Fitting an antibody to a RelE/StbE family toxin

The site on this RelE/StbE family addiction module toxin, from the Terrabacteria group, posed a problem of mixed chemistry. Leucines and tyrosines lay among lysines, arginines and glutamates, so a binder had to cover nonpolar surface while leaving charged groups either water or a partner.

Target sequence: MHKLRINPMATEDLIEIRDYIMKELENPTAAVNVVRKIIESYEQLKEFPMLGVDLSTKVNVQTDFRYLVSGSYIVFYQADNESVSIYRILYARRDYLKILFPNEVDID

Starting antibody Fv: VH: QVQLVQSGAEVKKPGSSVKVSCKASGYTFTSFSMSWVRQAPGQGLEWIGGIFTLLGEPNYNAKFQGRVTITVDKSTTTAYMELSSLRSEDTAVYFCARYLPFPSEGGMDVWGQGTTVTVSS VL: DIQMTQSPSSLSASVGDRVTITCKASQSIGKFLAWYQQKPGKAPKFLIYAASSLESGVPDRFSGSGSGTDFTLTISSLQPEDFATYFCQQSVFETITFGQGTKLEIK

Backbone model:
Amino acid sequence: MHKLRINPMATEDLIEIRDYIMKELENPTAAVNVVRKIIESYEQLKEFPMLGVDLSTKVNVQTDFRYLVSGSYIVFYQADNESVSIYRILYARRDYLKILFPNEVDID
Amino acid sequence: QVQLVQSGAEVKKPGSSVKVSCKASGYTFTSFSMSWVRQAPGQGLEWIGGIFTLLGEPNYNAKFQGRVTITVDKSTTTAYMELSSLRSEDTAVYFCARYLPFPSEGGMDVWGQGTTVTVSS
Amino acid sequence: DIQMTQSPSSLSASVGDRVTITCKASQSIGKFLAWYQQKPGKAPKFLIYAASSLESGVPDRFSGSGSGTDFTLTISSLQPEDFATYFCQQSVFETITFGQGTKLEIK
């Protein structure tokens, strides 16, 4: 099994998701359930690191990122022979390509 | 001027498939998601599924999972919905609608004109 | 998934009446509810977003309220062009759900 590493920014992303659902949607039960579902989805990467989609097939940028979709959220990660690194967890309707590639122009 | 133009009416036999197109113009196609909604005669609105146009990732109503495929062609700014294994209950008007970003401003602000699909022997 | 239940299913009213339609979500969606108006043979028209914000060009006799699970659409003085079917809608979580609709008919 690969070692699972969580980038501190991805941890902050999960907290933001929880806090948004808890506060803005007024739904503490859903906040817990959504975060748990996201974590369960990327925990599979320990056994199946190539489960996600290769992001380079979807955009004009050379990248090693892969992604999983969990509900309305996208888990961006990288994998090598030994580990899986969860980089960001972002809302699907957000401008996540600008977040991931802030210095790139015209990402398609 | 924001516009969604759908393909024309279809008459289909049970067991066949239909593919409806939705051509978008007047806005940045990849900045909005696209939804498909149907309405059977005399019935309410039923969400079929949608697609995040930038990555081409669809999501489906569980009712249609396995029978529906939603895709986009970014070069022609066109969304497609294909429904297979048609039955008489699939007779409906099928709409595409662009979806505003995230729920705080969320909603389907622009709709296509609708495509009537009739499934009969 | 979140179920959206509208009431009443149909309603008869006269021009000038005040009309109230309710929508109930099976779990909290905060304020993130949309309302649509649909006339026969037409695509739905977007009326209200975020429970209470009117879309551009919508007359101010339309208003929305509510948060959490209970939402209301009100037409303060009904006009002839307001006879239509009204739908509520949520898209907060991974799926989009409409209420079953409320048909508003002229008396």

Nothing here was measured: the structures were predicted, and every binding outcome was inferred from them. Residues are numbered sequentially along each chain.

Initially, the antibody's light chain lay against target E24 through N27, while its heavy chain covered target Y67, Y91, R93 and Y96. Each candidate was made from and compared with the current lead, the best design up to that point.

Light-chain G30->W + F32->Y + V92->L was predicted to be severely damaging. All three original residues had met target L25, the glycine through a backbone hydrogen bond. No reliable binding pose remained. Crowding around L25 was a plausible cause, though no single mutation could be blamed.

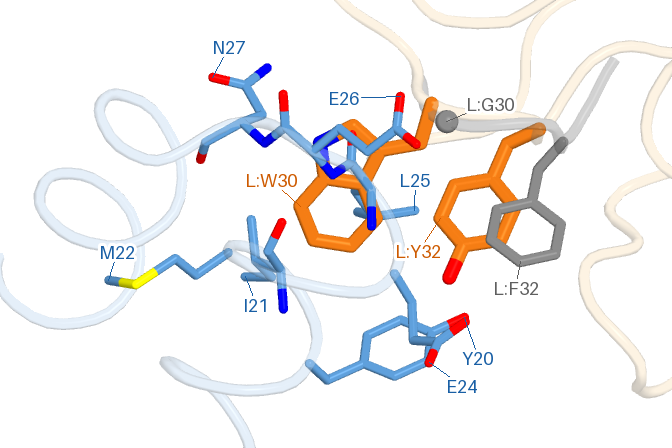
Light-chain G30->W + F32->Y overlaid on the earlier pose near target E24, L25 and E26, with old side chains gray, new ones orange and target residues blue. The close-ups each come from a single predicted structure, whose polar contacts are dashed; only those that persist from model to model count as bonds in the text.

Heavy-chain F102->R was disfavored by the calculation. This CDR-H3 phenylalanine had rested against target Y20 and Y91, and with arginine the antibody could not be placed confidently. A positive charge may have been unwelcome near target R93 and R94.

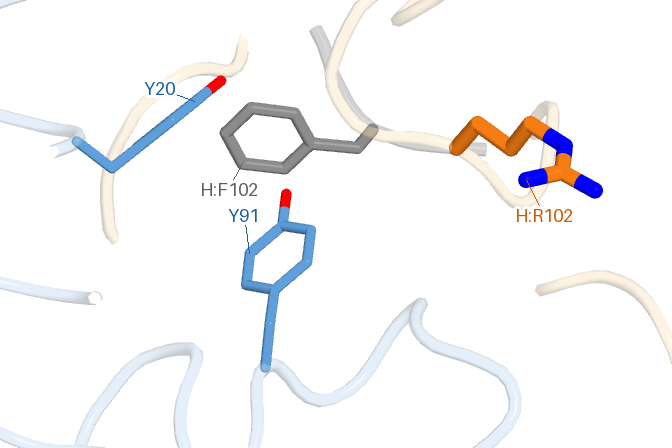
Heavy-chain F102->R beside target Y20 and Y91.

Heavy-chain P101->L + F102->I + light-chain F93->Y was expected to reduce affinity sharply. The proline had grazed target R93, heavy-chain F102 had met target Y20 and Y91, and light-chain F93 had covered target L25 and A30. The pose became uncertain, perhaps partly because tyrosine brought a hydroxyl to a nonpolar patch.

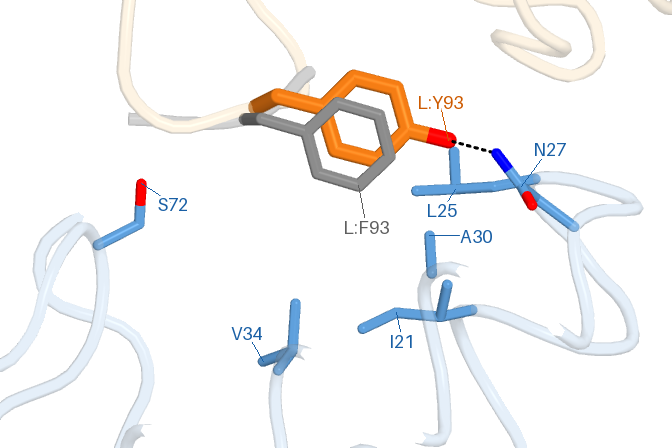
Light-chain F93->Y among target I21, L25, A30 and V34.

Light-chain F32->V was predicted to be highly advantageous and became the current lead. The CDR-L1 ring had pressed on target E24 and L25, whereas valine only brushed Y20 and L25. Elsewhere, heavy-chain E105 gained a hydrogen bond and packing with target Y91, and light-chain F93 reached target I21. Removing bulk apparently let other loops settle closer.

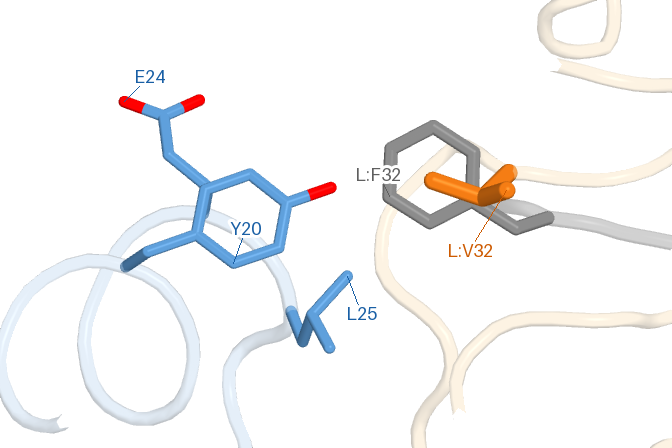
Light-chain F32->V near target Y20, E24 and L25.

Heavy-chain E57->Y + Y99->D + light-chain S91->Y was strongly disfavored by the calculation. Heavy-chain position 57 kept contact with target V69 but lost its hydrogen bond to Y67, and position 99 let go of target R93. The light-chain tyrosine traded a backbone hydrogen bond to R93 for glancing contacts. CDR-H3 also lost bonds to target Y91 and R93, so the cost was probably shared.

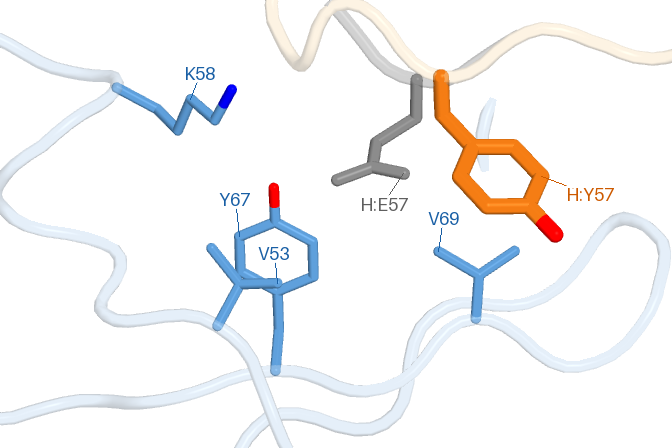
Heavy-chain E57->Y beside target Y67 and V69.

Light-chain F93->G was predicted to be very harmful. This CDR-L3 ring had nestled among target I21, L25, A30 and V34, and without it no dependable pose emerged. Glycine presumably left that hydrophobic patch uncovered and loosened the loop.

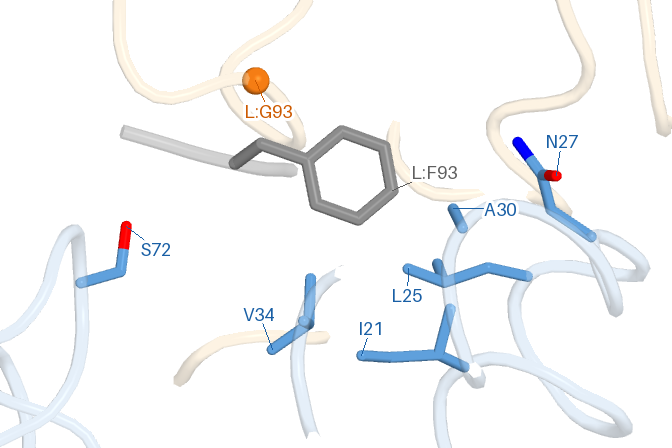
Light-chain F93->G facing target I21, L25, A30 and V34.

For light-chain S28->Y + G30->H + E94->N, a large drop in affinity was expected. The serine and glycine had hydrogen-bonded along target L25 through N27, and the glutamate had formed a salt bridge with target K37. The complex could no longer be modelled confidently, possibly reflecting both added bulk and lost charge.

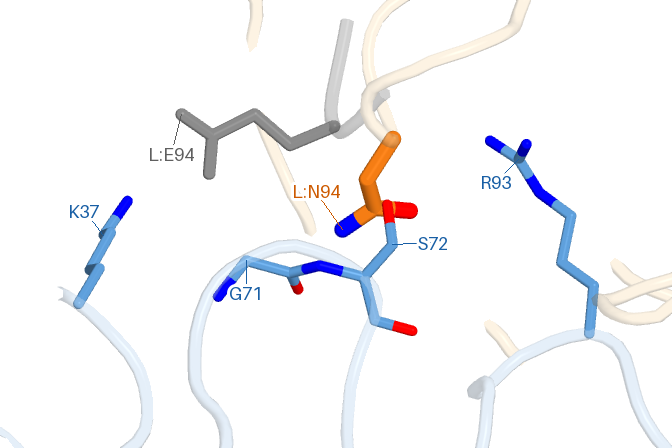
Light-chain E94->N overlaid on the earlier pose near target K37 and G71.

Heavy-chain L55->F + light-chain S28->F + V32->A was predicted to be badly damaging. The leucine had fitted among target K58, Y67 and Y96, the serine had bonded to target backbone, and the valine had made only faint contact. No convincing pose was found; the two new rings may have lacked room.

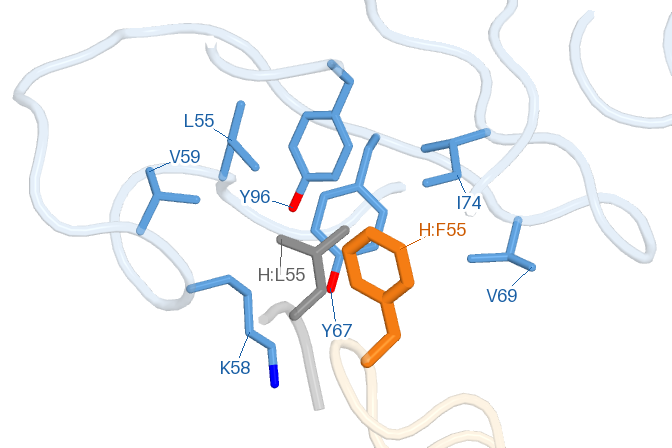
Heavy-chain L55->F among target K58, Y67 and Y96.

Light-chain E94->F was expected to reduce affinity. Phenylalanine still lay against target G71, but the salt bridge to K37 was gone, and neighboring light-chain F93 lost contact with target V34. Packing alone seemed a poor substitute for the charge pair.

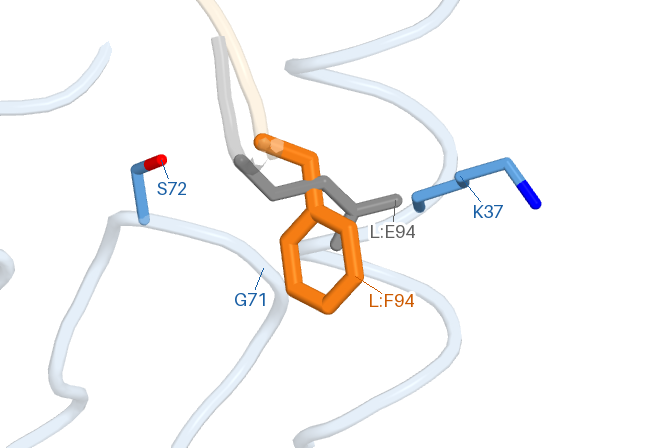
Light-chain E94->F beside target K37, G71 and S72.

Heavy-chain E105->Y + light-chain Q27->V + F93->R was heavily disfavored by the calculation. The glutamate and glutamine had hydrogen-bonded to target Y91 and N27, respectively, and the phenylalanine had occupied the hydrophobic patch. The new pose was unresolved. Burying arginine in that patch would be costly, although its effect was not isolated.

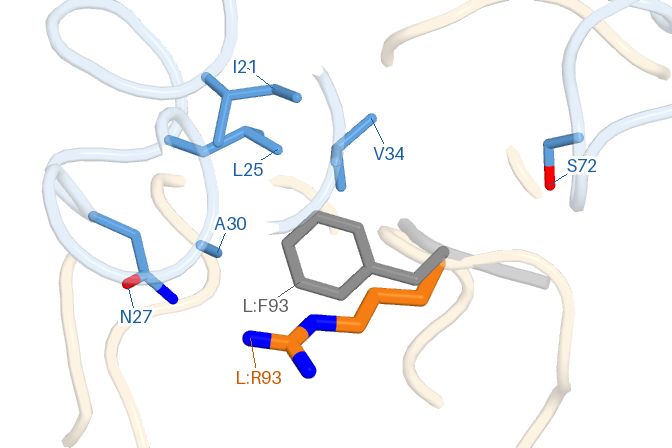
Light-chain F93->R overlaid on the earlier pose among target I21, L25, A30 and V34.

Light-chain G30->I was predicted to be highly harmful. Glycine had made a backbone-to-backbone hydrogen bond with target L25, while isoleucine left no trustworthy pose. Such a close approach probably allowed no bulky side chain, consistent with the earlier candidates carrying tryptophan or histidine here.

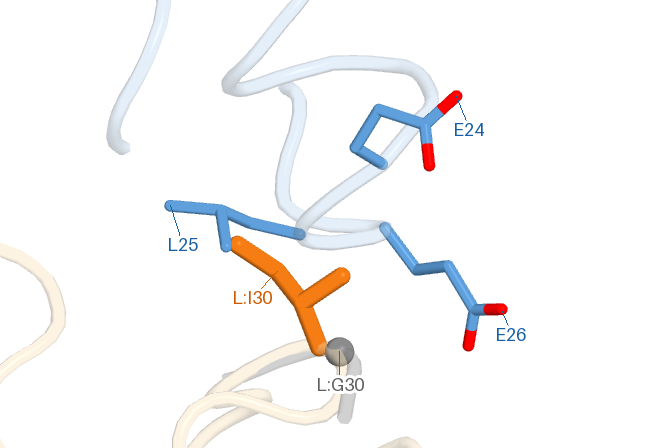
Light-chain G30->I overlaid on the earlier pose beside target E24, L25 and E26.

With heavy-chain P101->D, affinity was expected to fall. Aspartate made fuller contact with target R93 than proline had, but heavy-chain F102 lost its backbone hydrogen bond to R93, and heavy-chain E105 lost its hold on target Y91. Proline may have mattered mainly by shaping CDR-H3.

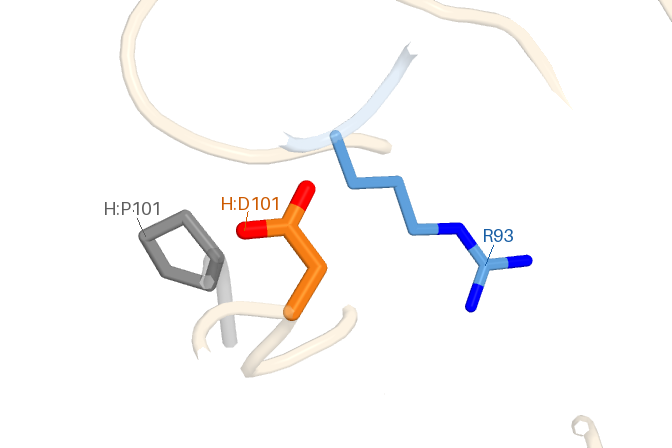
Heavy-chain P101->D next to target R93.

Heavy-chain F52->L was predicted to be helpful and joined light-chain V32 in the current lead. The CDR-H2 phenylalanine had touched target A92 and R93, and leucine retained only A92. The contacts did not explain the gain.

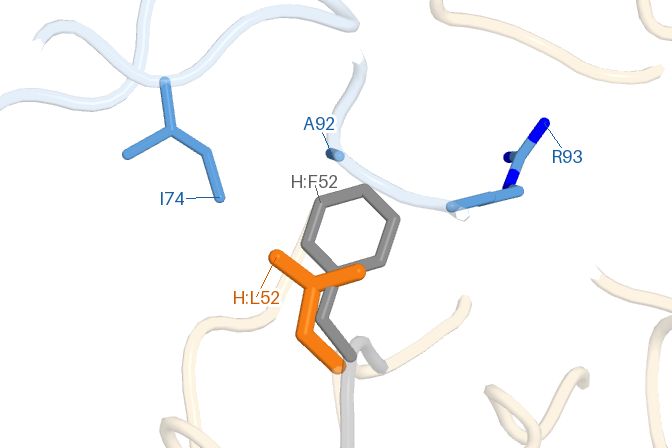
Heavy-chain F52->L near target I74, A92 and R93.

Heavy-chain F102->K + S104->D + light-chain I96->V was predicted to be tolerated, without gain, and was not kept. Lysine gave up packing on target Y91 and R94 and the backbone bond to R93. The aspartate newly grazed target Y20, and valine, like isoleucine, skimmed R93. In possible compensation, heavy-chain S33 met target R93, and heavy-chain P103 engaged target Y20 and Y91.

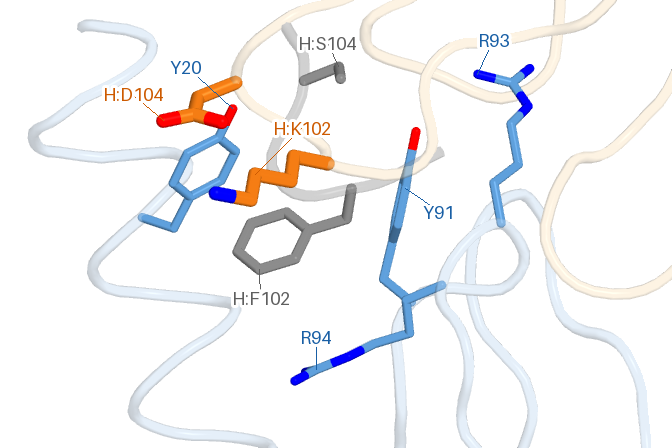
Heavy-chain F102->K + S104->D near target Y20, Y91, R93 and R94.

Heavy-chain T30->N + L55->D + light-chain V92->I was expected to reduce affinity greatly. The threonine had scarcely reached target D108, the leucine had sat among target K58, Y67 and Y96, and the valine had leaned on target L25. The antibody's placement became doubtful. Charging the leucine's position was a likely but unproven cause.

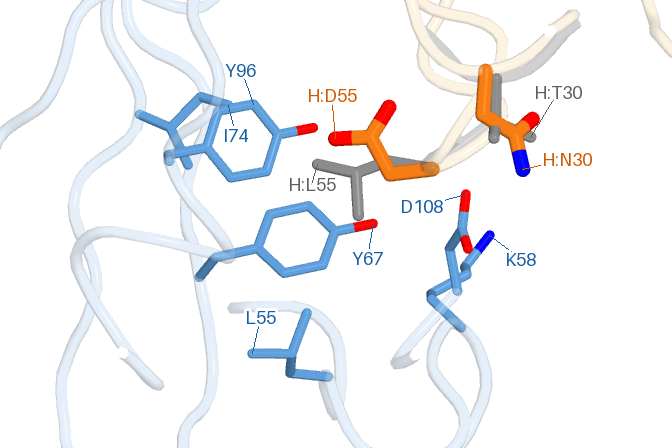
Heavy-chain T30->N + L55->D overlaid on the earlier pose near target K58, Y67, Y96 and D108.

Heavy-chain F102->D + light-chain S91->G + I96->T was favored by the calculation, and all three mutations entered the current lead. Aspartate kept none of the ring's steady contacts. Glycine formed a backbone hydrogen bond to target R93, which serine had only brushed in the preceding lead, while position 96 stayed marginal. Heavy-chain S33 and L52 also closed on R93, and heavy-chain P103 bonded to target Y20. Smaller side chains may have let the loops gather around the arginine.

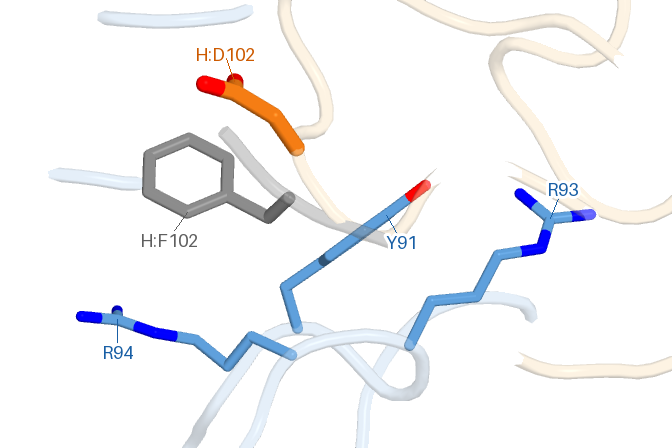
Heavy-chain F102->D near target Y91, R93 and R94.

Light-chain G91->E was predicted to be harmless but no improvement, so the current lead stood. A salt bridge and packing with target R93 replaced the backbone hydrogen bond, while heavy-chain L52 lost contact with that arginine. The changes appeared to cancel.

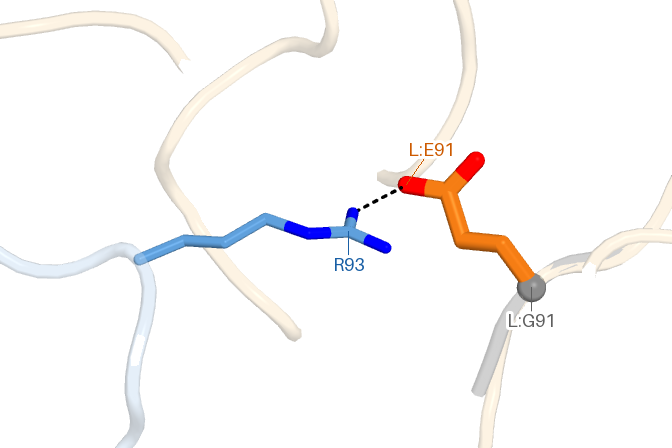
Light-chain G91->E beside target R93.

The best design overall carried heavy-chain F52->L + F102->D + light-chain F32->V + S91->G + I96->T. The calculation strongly favored it over the start and modelled its interface with confidence.

Final sequence: VH: QVQLVQSGAEVKKPGSSVKVSCKASGYTFTSFSMSWVRQAPGQGLEWIGGILTLLGEPNYNAKFQGRVTITVDKSTTTAYMELSSLRSEDTAVYFCARYLPDPSEGGMDVWGQGTTVTVSS VL: DIQMTQSPSSLSASVGDRVTITCKASQSIGKVLAWYQQKPGKAPKFLIYAASSLESGVPDRFSGSGSGTDFTLTISSLQPEDFATYFCQQGVFETTTFGQGTKLEIK

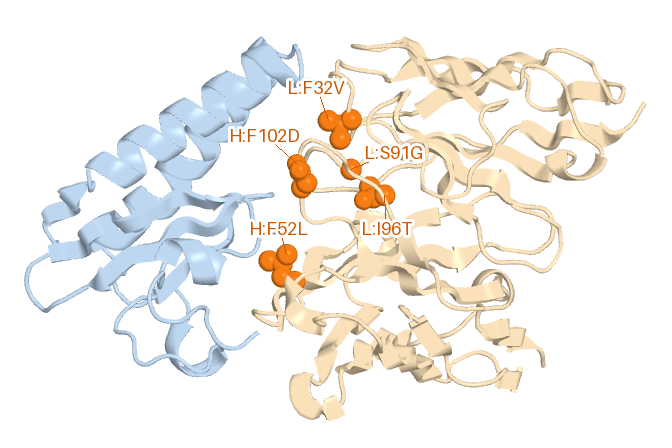
The final complex, with the target pale blue, the binder pale orange and side chains that differ from the start as orange spheres.

On the light chain, the predictions favored phenylalanine at 93 for the hydrophobic patch around target L25, glycine at 30 for close backbone contact, and glutamate at 94 opposite target K37. Compact valine was much preferred to phenylalanine at 32. On the heavy chain, they favored leucine at 52 and proline at 101. Evidence from combined mutations also suggested keeping nonpolar heavy-chain L55, hydrogen-bonding heavy-chain E57 and small, polar light-chain S28.

Target R93 was best enclosed, in these models, by heavy-chain S33, L52 and Y99 with glycine at light-chain 91, where glutamate served about equally well. Heavy-chain 102 did not need a ring when other positions changed with it. The predictions argued against arginine alone at that position, bulk at light-chain 30, and loss of the light-chain F93 ring or E94 charge.